# Side-chain swaps in a nanobody against a sigma-70 domain-containing protein

The target is an RNA polymerase sigma-70 domain-containing protein from Bacillota.

Target sequence: MAGFLSSLAFFIKQLSLLVSYVKNNAFPQPLSPSEEKYYLQRMAEGDLEARNLLIEHNLRLVAHIVKKFENTGEDQEDLISTGTIGLIKAIESFSEGKGTKLATYAARCIENEIFMSLDMHECNRMM

Starting nanobody (VHH), numbered sequentially along the chain: QVQLQESGGGLVQPGGSLRLSCAASGDIDSILSVGWYRQSPGKQRELVATINSAGMTKHVYSVKGRFTISRENAKNAWYLQMNSLKPEDTGVYYCHAAFVDLTESWGQGTQVTVSS

Predicted structure:
């Protein structure tokens, strides 16, 4: 129960930050390559603060990818929350040894999550 | 840097078909997704269909069942097959590429006119 509430609280925090960043057009600077490598190692060792930091410093990817769908009639808050889920999944599943950059992997995971959600939304609308 | 070139637009009667092509040159591997947008007179440019690097597609409701986005990896080309065209489909169609580095590229656009 506490672990669920902490994860939900973190997710809601990310949505709030994203809405604020989009409104103010101000995102945290991307991590340097050496900083990113350091925190990826820390996360692999079980450091949850490193995981959270990696997520926070990549929220701009969600904003940029969601922007593609802004004039499609989709609910902006649904796109943001779905994209944030995609980012969190990407950070938690990323493996350095595969020759892919974190941002590249995350961008694809975010977009895939949004594509899957859009198909579900279309089904609901037809009902 | 990627350059996009659209082709295949033209004048067609209602109910007709057109196939738009978008050819890409440059750093193709950096493309996250490709989409077709259209701009009707007096309106903002709007997404019509998009395809991601995994091959997943999305079409907006107004064209679903009539338009199909696809890609041909061997030619670095993307297509929009437009069937059962209606006068409201008239507009300038743009090829758009989104990149993993959060940049984007637009083609110059190709005119599609559907009228008697």
């Amino acid at each position: 129960m506490a672990g669920f509430l902490s994860s939900l609280a973190f997710f809601i925090k990310q949505l709030s930050l994203l809405v604020s960043y989009v409104k103010n057009n101000a995102f945290p600077q991307p991590l340097s390559p050496s900083e990113e490598k350091y925190y990826l190692q820390r996360m692999a060792e079980g450091d949850l603060e490193a995981r959270n930091l990696l997520i926070e410093h990549n929220l701009r990817l969600v904003a940029h990818i969601v922007k593609k769908f802004e004039n499609t009639g989709e609910d902006q808050e649904d796109l943001i929350s779905t994209g944030t889920i995609g980012l969190i999944k990407a950070i938690e599943s990323f493996s350095e040894g595969k020759g892919t950059k974190l941002a590249t992997y995350a961008a694809r995971c975010i977009e895939n999550e949004i594509f899957m959600s859009l198909d579900m939304h279309e089904c609901n609308r037809m009902m | 840097q990627v350059q996009l070139q659209e082709s295949g637009g033209g004048l067609v009667q209602p109910g007709g078909s057109l196939r738009l092509s978008c050819a890409a040159s440059g750093d193709i591997d950096s493309i996250l997704s490709v989409g077709w947008y259209r701009q009707s007179p007096g309106k903002q440019r709007e997404l019509v269909a998009t395809i991601n690097s995994a091959g997943m597609t999305k079409h907006v409701y107004s064209v679903k069942g009539r338009f199909t986005i696809s890609r041909e990896n061997a030619k670095n080309a993307w297509y929009l097959q437009m069937n059962s065209l209606k006068p409201e489909d008239t507009g300038v169609y743009y090829c758009h590429a989104a990149f993993v580095d959060l940049t984007e590229s637009w083609g110059q656009g190709t005119q599609v006119t559907v009228s008697s």

All structures and binding outcomes described here are computed predictions, not measurements.

## 1. p.Leu102Pro

The binder's Leu102, in CDR3, rests against target Arg60, Leu61 and His64. What p.Leu102Pro does is reduce predicted binding, so the starting design remains the running best. The variant cannot be placed reliably on the target. Proline is shorter and constrains the backbone, which may keep the loop from reaching this helix.

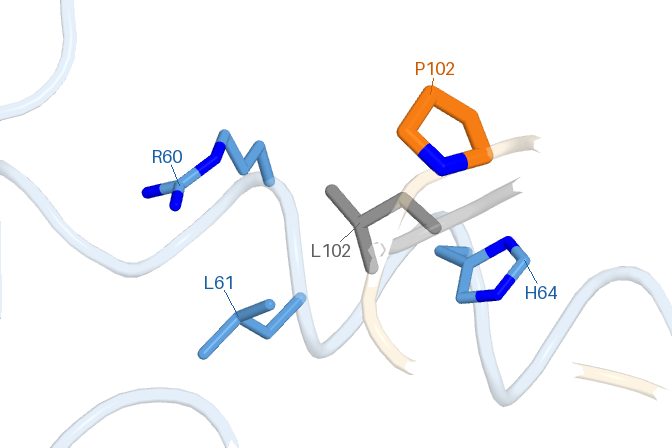
Close-up of p.Leu102Pro, with the old side chain in gray, the new one in orange, and target Arg60, Leu61 and His64 in blue. Here and below, any dashes link polar atoms that lie close in one sampled model; the text counts only contacts that most of the models share.

## 2. p.Ala54Ser + p.Ala98Leu

Binder Ala54 (CDR2) grazes target Asn112, while Ala98 (CDR3) has no steady partner. Predicted binding after these swaps is better than that of the running best, and both are carried forward. Ser54 still only grazes Asn112, and Leu98 lightly meets target Ile65 and Glu111. Binder Leu102 trades target Arg60 for Ile65. Fuller nonpolar cover of Ile65 may help, but neither swap is isolated.

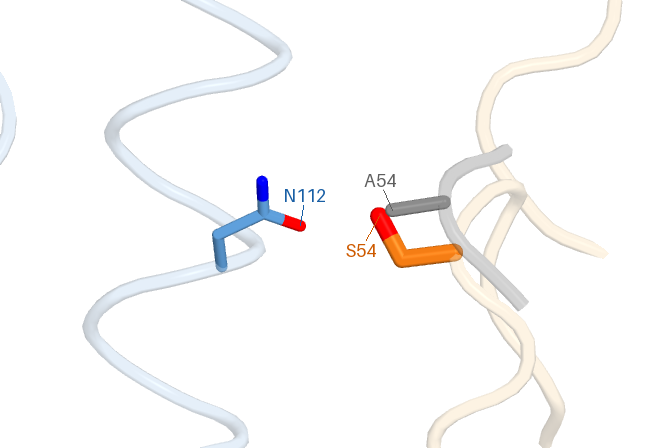
Close-up of p.Ala54Ser beside target Asn112.

## 3. p.Thr57Trp

Binder Thr57 (CDR2) makes only slight contact with target Phe115 and Asp119. If p.Thr57Trp is applied, binding is expected to go down, and the swap is dropped. Trp57 lies against target His121, while binder Lys58 gains contact with target Met120 and a hydrogen bond to the Phe115 backbone. These added contacts do not explain the loss.

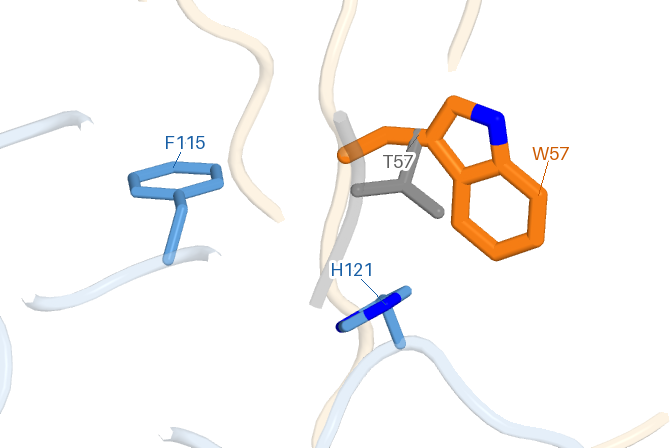
Close-up of p.Thr57Trp with target Phe115 and His121.

## 4. p.Ser33Asp

Binder Ser33 (CDR1) hydrogen-bonds to both Lys68 and Glu111 of the target. The effect of p.Ser33Asp is a large fall in predicted binding, leaving the running best unchanged. No dependable binding arrangement emerges. A hydroxyl can accept a hydrogen bond from lysine and donate one to glutamate, whereas aspartate normally only accepts and would probably repel Glu111.

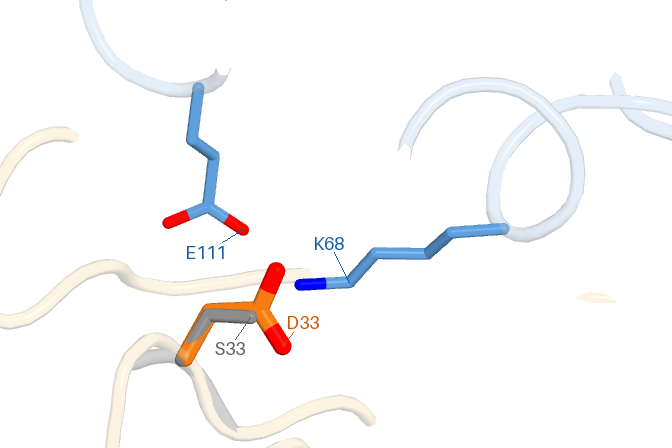
Close-up of p.Ser33Asp, laid onto the earlier design's pose, with target Lys68 and Glu111.

## 5. p.Thr50Val + p.Val100Thr

Binder Thr50 (CDR2) hydrogen-bonds to target Lys68 and sits against it and Phe115. Val100 (CDR3) contacts target Thr104. Modelled binding after these swaps is far worse than that of the running best, and neither is kept. The variant's position on the target is uncertain. Both swaps roughly preserve shape, so the cause may be the hydroxyl lost beside Lys68, the one added beside Thr104, or both.

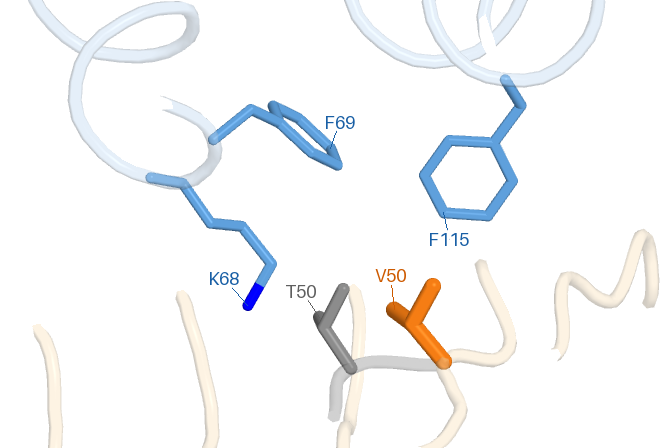
Close-up of p.Thr50Val with target Lys68, Phe69 and Phe115.

## 6. p.Asp29Glu + p.Ser53Ala

Binder Asp29 (CDR1) brushes target Arg108, to which Ser53 (CDR2) forms a hydrogen bond. If both swaps are applied, predicted binding stays about flat, and the running best stands. Glu29 remains a marginal contact, and Ala53 has no steady partner. The lost hydrogen bond appears dispensable, perhaps because water can satisfy arginine equally well.

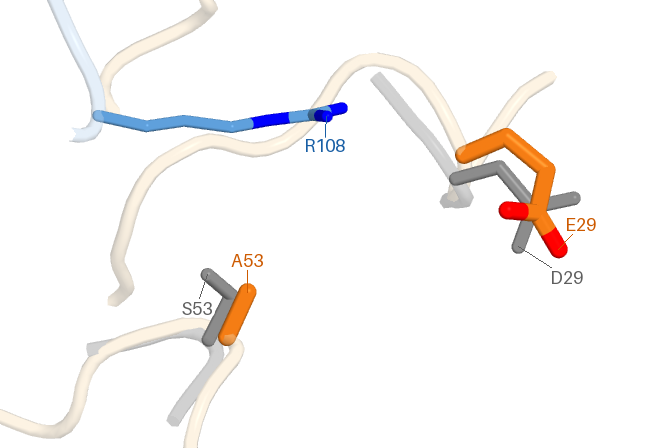
Close-up of p.Asp29Glu + p.Ser53Ala with target Arg108.

## 7. p.Thr57Arg + p.Leu102Met

Binder Thr57 skims target Phe115 and Asp119, and Leu102 lies against target Leu61, His64 and Ile65. What this pair does is boost predicted binding, making the variant the running best. Arg57 has no steady target contact, Met102 keeps leucine's partners, and binder Lys58 gains a hydrogen bond to the target's Phe115 backbone. Flexible methionine may fit the patch more closely, but the swaps' contributions cannot be separated.

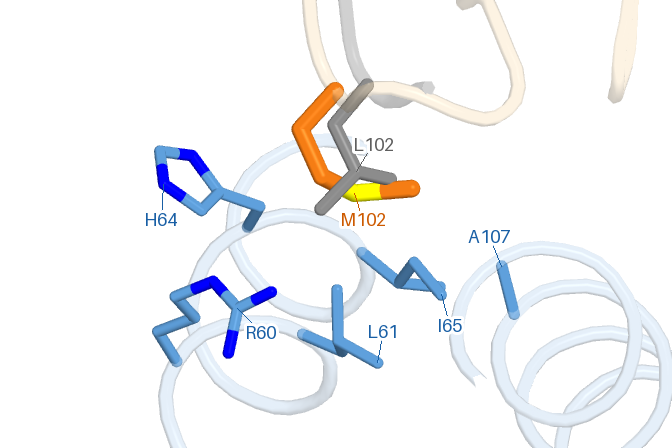
Close-up of p.Leu102Met with target Arg60, Leu61, His64, Ile65 and Ala107.

## 8. p.Asp29Glu + p.Ser33Asn

Binder Asp29 is in light contact with target Arg108, while Ser33 bridges target Lys68 and Glu111. Computed binding after these swaps is worse than that of the running best, and both are discarded. Glu29 forms a backbone hydrogen bond with Arg108 and binder Ser54 bonds to target Asn112, but Asn33 holds only Glu111. Binder Tyr37 and Thr50 also lose their hydrogen bonds to Lys68, and Leu47 leaves target Phe69. The larger asparagine plausibly disturbs the network around Lys68, although it is not tested alone.

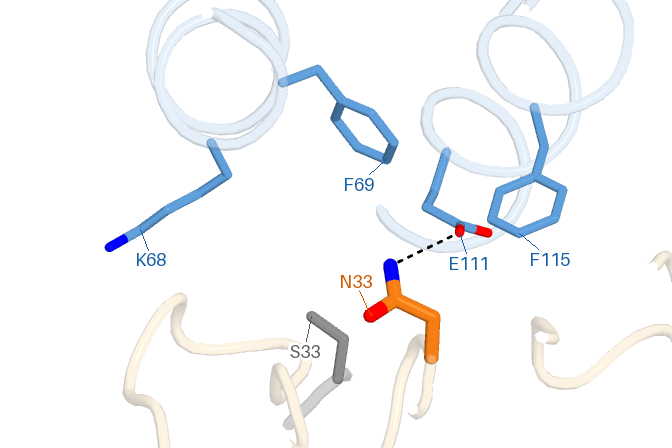
Close-up of p.Ser33Asn with target Lys68, Phe69, Glu111 and Phe115.

## 9. p.Leu32Tyr + p.Leu98Ala

Binder Leu32 (CDR1) nestles among target Ile65, Ala107, Arg108 and Glu111, and Leu98 also contacts Ile65. If these swaps are applied, binding is expected to go down sharply, so neither is retained. Tyr32 gains a hydrogen bond to target His64 but leaves Arg108, and Ala98 only grazes His64. Binder Met102 loses Ile65 and gains target Arg60, while Lys58 loses its backbone hydrogen bond. Tyrosine's bulk, the space left by alanine, or both may spoil the fit around Ile65.

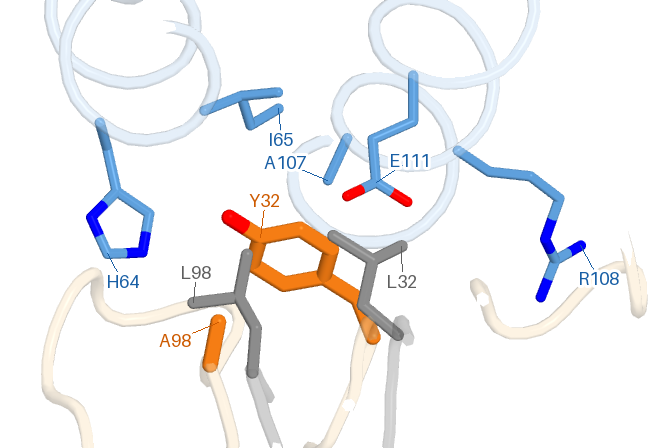
Close-up of p.Leu32Tyr + p.Leu98Ala with target His64, Ile65, Ala107, Arg108 and Glu111.

## 10. p.Lys58Tyr

Binder Lys58 (CDR2) runs along target Phe115 and Leu118 and hydrogen-bonds to the Phe115 backbone. The effect of p.Lys58Tyr is to raise predicted binding, and it joins the running best. Tyr58 still contacts both residues, adds target Phe69 and Glu74, and hydrogen-bonds to Glu74. Binder Ser54 gains a bond to target Asn112, and Leu98 reaches target Lys68, though Tyr37 loses its bond to the Lys68 backbone. Tyrosine probably suits this site because its ring covers a hydrophobic patch while its hydroxyl meets the neighbouring acid.

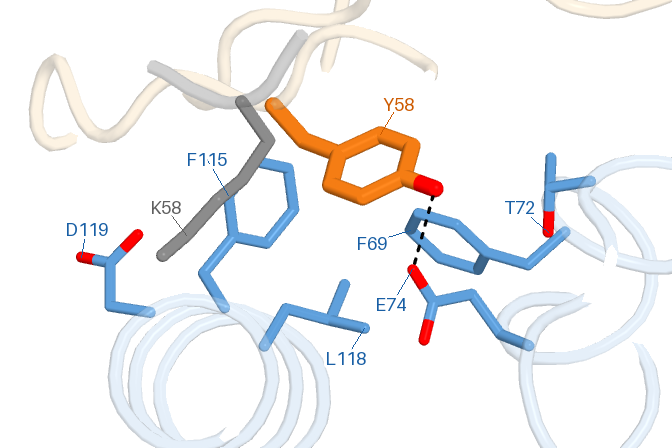
Close-up of p.Lys58Tyr with target Phe69, Thr72, Glu74, Phe115, Leu118 and Asp119.

## 11. p.Leu32Lys + p.Met56Leu

Binder Leu32 sits among target Ile65, Ala107, Arg108 and Glu111, while Met56 (CDR2) covers target Phe115 and Met116. Predicted binding after these swaps is far worse than that of the running best, which is retained. The complex has no trustworthy geometry. Lysine would bring a charge close to nonpolar Ile65 and like-charged Arg108, a plausible cost, though this variant alone cannot exclude a role for Leu56.

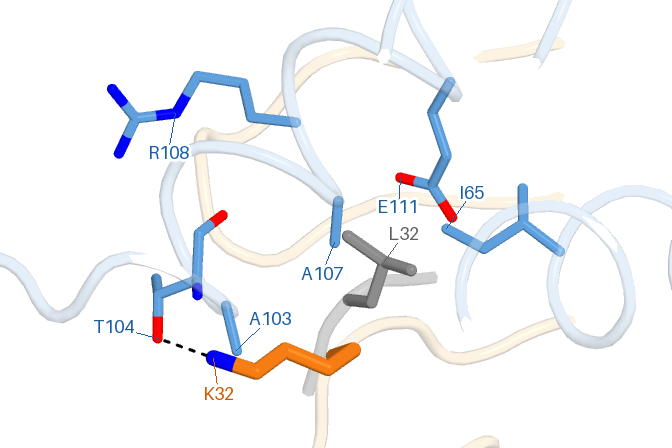
Close-up of p.Leu32Lys with target Ile65, Ala103, Thr104, Ala107, Arg108 and Glu111.

## 12. p.Arg57Lys + p.Tyr58Asp

Binder Arg57 now brushes target Phe115 and Asp119. Tyr58 contacts target Phe69, Phe115 and Leu118 and hydrogen-bonds to Glu74. If both swaps are applied, modelled binding drops steeply, and they are set aside. Lys57 only skims Phe115. Asp58 retains just Leu118 and puts a negative charge near target Glu122. Lost aromatic cover and charge repulsion are the likelier causes, although the conservative swap at 57 is not isolated.

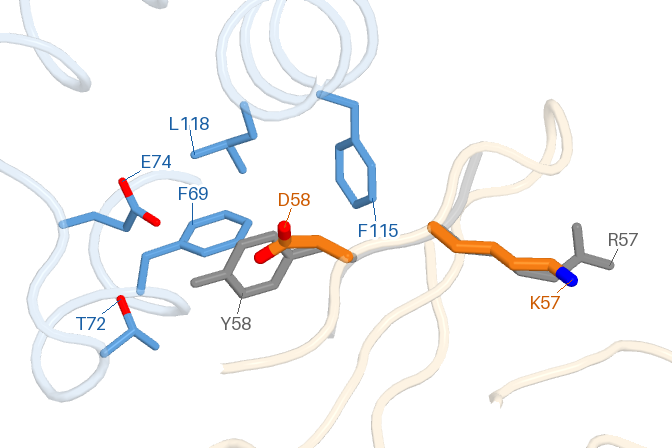
Close-up of p.Arg57Lys + p.Tyr58Asp with target Phe69, Thr72, Glu74, Phe115 and Leu118.

## 13. p.Asp29Glu

Binder Asp29 makes a glancing contact with target Arg108. On its own, p.Asp29Glu leaves predicted binding about as it was and is not adopted. Glu29 engages Arg108 just as lightly, suggesting that either acid serves at this peripheral position. This also points toward Asn33 as the cause of the loss in variant 8.

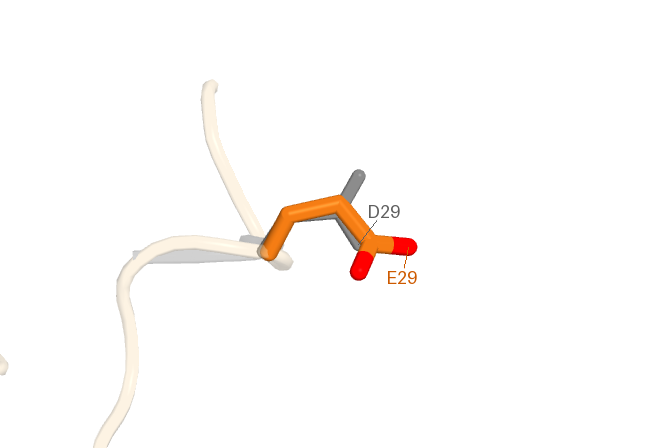
Close-up of p.Asp29Glu, with no target residue near enough to be drawn.

## 14. p.Asn52Arg + p.Met56Gly

Binder Asn52 (CDR2) hydrogen-bonds to target Asn112 and lies against Glu111 and Phe115. Met56 contacts target Phe115 and Met116. Computed binding after these swaps is far below that of the running best, so both are dropped. The variant finds no convincing placement. Arginine may be too long for the asparagine's site, and glycine removes a nonpolar side chain while loosening the loop. Either could be responsible.

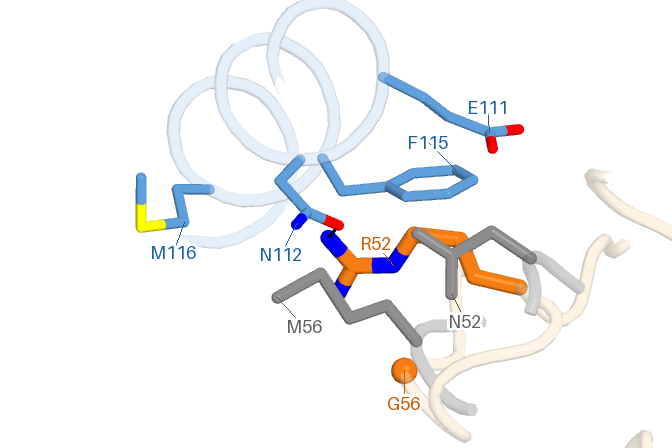
Close-up of p.Asn52Arg + p.Met56Gly with target Glu111, Asn112, Phe115 and Met116.

## 15. p.Met56Leu

Binder Met56 rests on target Phe115 and Met116. If p.Met56Leu is applied alone, binding is expected to stay roughly flat, and the running best keeps methionine. Leu56 holds Phe115 and exchanges Met116 for target Asn112. A similarly sized hydrophobic residue seems sufficient here, which implicates Lys32 in the large loss of variant 11.

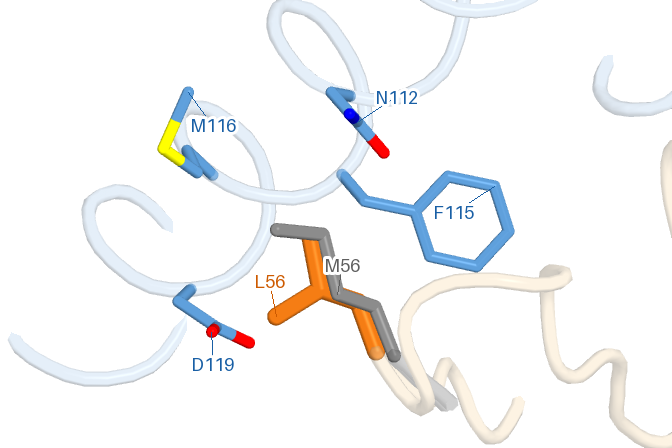
Close-up of p.Met56Leu with target Asn112, Phe115, Met116 and Asp119.

## 16. p.Leu32Gln

Binder Leu32 contacts target Ile65, Ala107, Arg108 and Glu111. What p.Leu32Gln does is lower predicted binding, so leucine stays. Gln32 gains a hydrogen bond to Glu111 and keeps Ala107 and Arg108, but both it and binder Leu98 lose Ile65. The polar bond apparently fails to repay the lost hydrophobic contact.

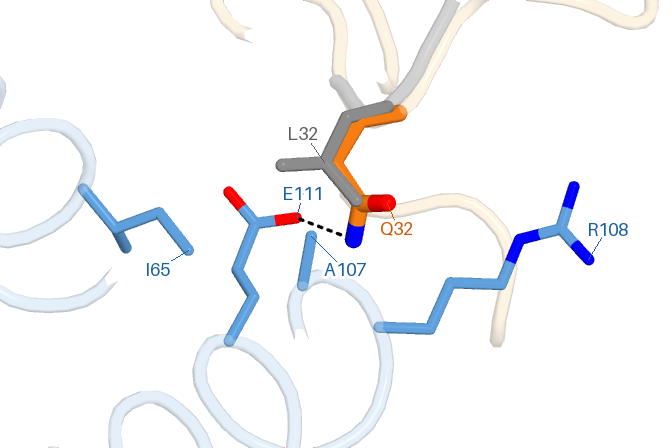
Close-up of p.Leu32Gln with target Ile65, Ala107, Arg108 and Glu111.

## 17. p.Ser33Arg + p.Leu98Phe

Binder Ser33 hydrogen-bonds to target Lys68 and Glu111, and Leu98 lies against target Ile65 and Lys68. Predicted binding after these swaps is far worse than that of the running best, and neither is kept. No reliable complex is obtained. Both replacements add bulk near Lys68, and arginine adds a like charge, so crowding or repulsion is plausible. Their separate effects are unknown.

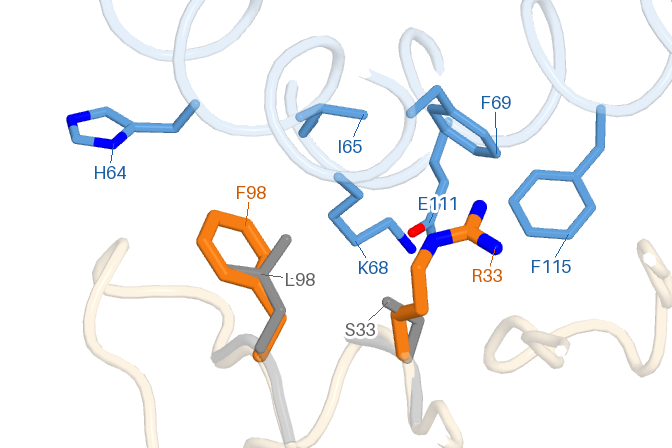
Close-up of p.Ser33Arg + p.Leu98Phe, laid onto the earlier design's pose, with target His64, Ile65, Lys68, Phe69, Glu111 and Phe115.

## The final design and what the predictions favor

The overall best is variant 10, carrying p.Ala54Ser + p.Thr57Arg + p.Lys58Tyr + p.Ala98Leu + p.Leu102Met. It is predicted to bind far better than the starting nanobody, with a confidently modelled interface.

Final sequence: QVQLQESGGGLVQPGGSLRLSCAASGDIDSILSVGWYRQSPGKQRELVATINSSGMRYHVYSVKGRFTISRENAKNAWYLQMNSLKPEDTGVYYCHALFVDMTESWGQGTQVTVSS

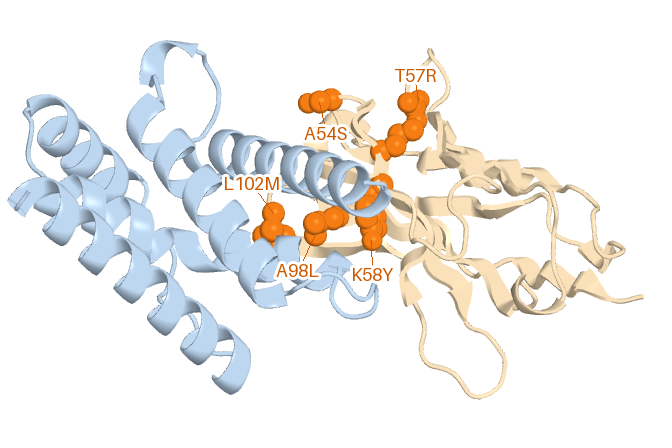
The whole final complex, with the target in pale blue, the binder in pale orange, and side chains that differ from the start as orange spheres.

The predictions favor nonpolar, non-aromatic side chains around target Ile65, supplied by binder Leu32, Leu98 and Met102. Around target Phe115, they favor methionine or leucine at binder position 56 and tyrosine at 58, which also reaches target Phe69, Leu118 and Glu74. Tyr58 is the only improvement attributable to a single swap.

Small polar residues appear to suit the area between these patches. Binder Ser33 bridges target Lys68 and Glu111, Thr50 also bonds to Lys68, and Asn52 and Ser54 bond to target Asn112. In the framework, binder Leu47 and Val60 contact target Thr72, and Lys64 forms a salt bridge with target Glu122, though none of these is varied. Binder positions 29 and 53 seem more tolerant.

The predictions disfavor polar or charged residues at binder position 32, larger or charged ones at 33, tryptophan at 57, proline at 102 and, probably, an acid at 58. They favor preserving the hydrophobic cover and the bonds to target Lys68 over gaining a new hydrogen bond at their expense.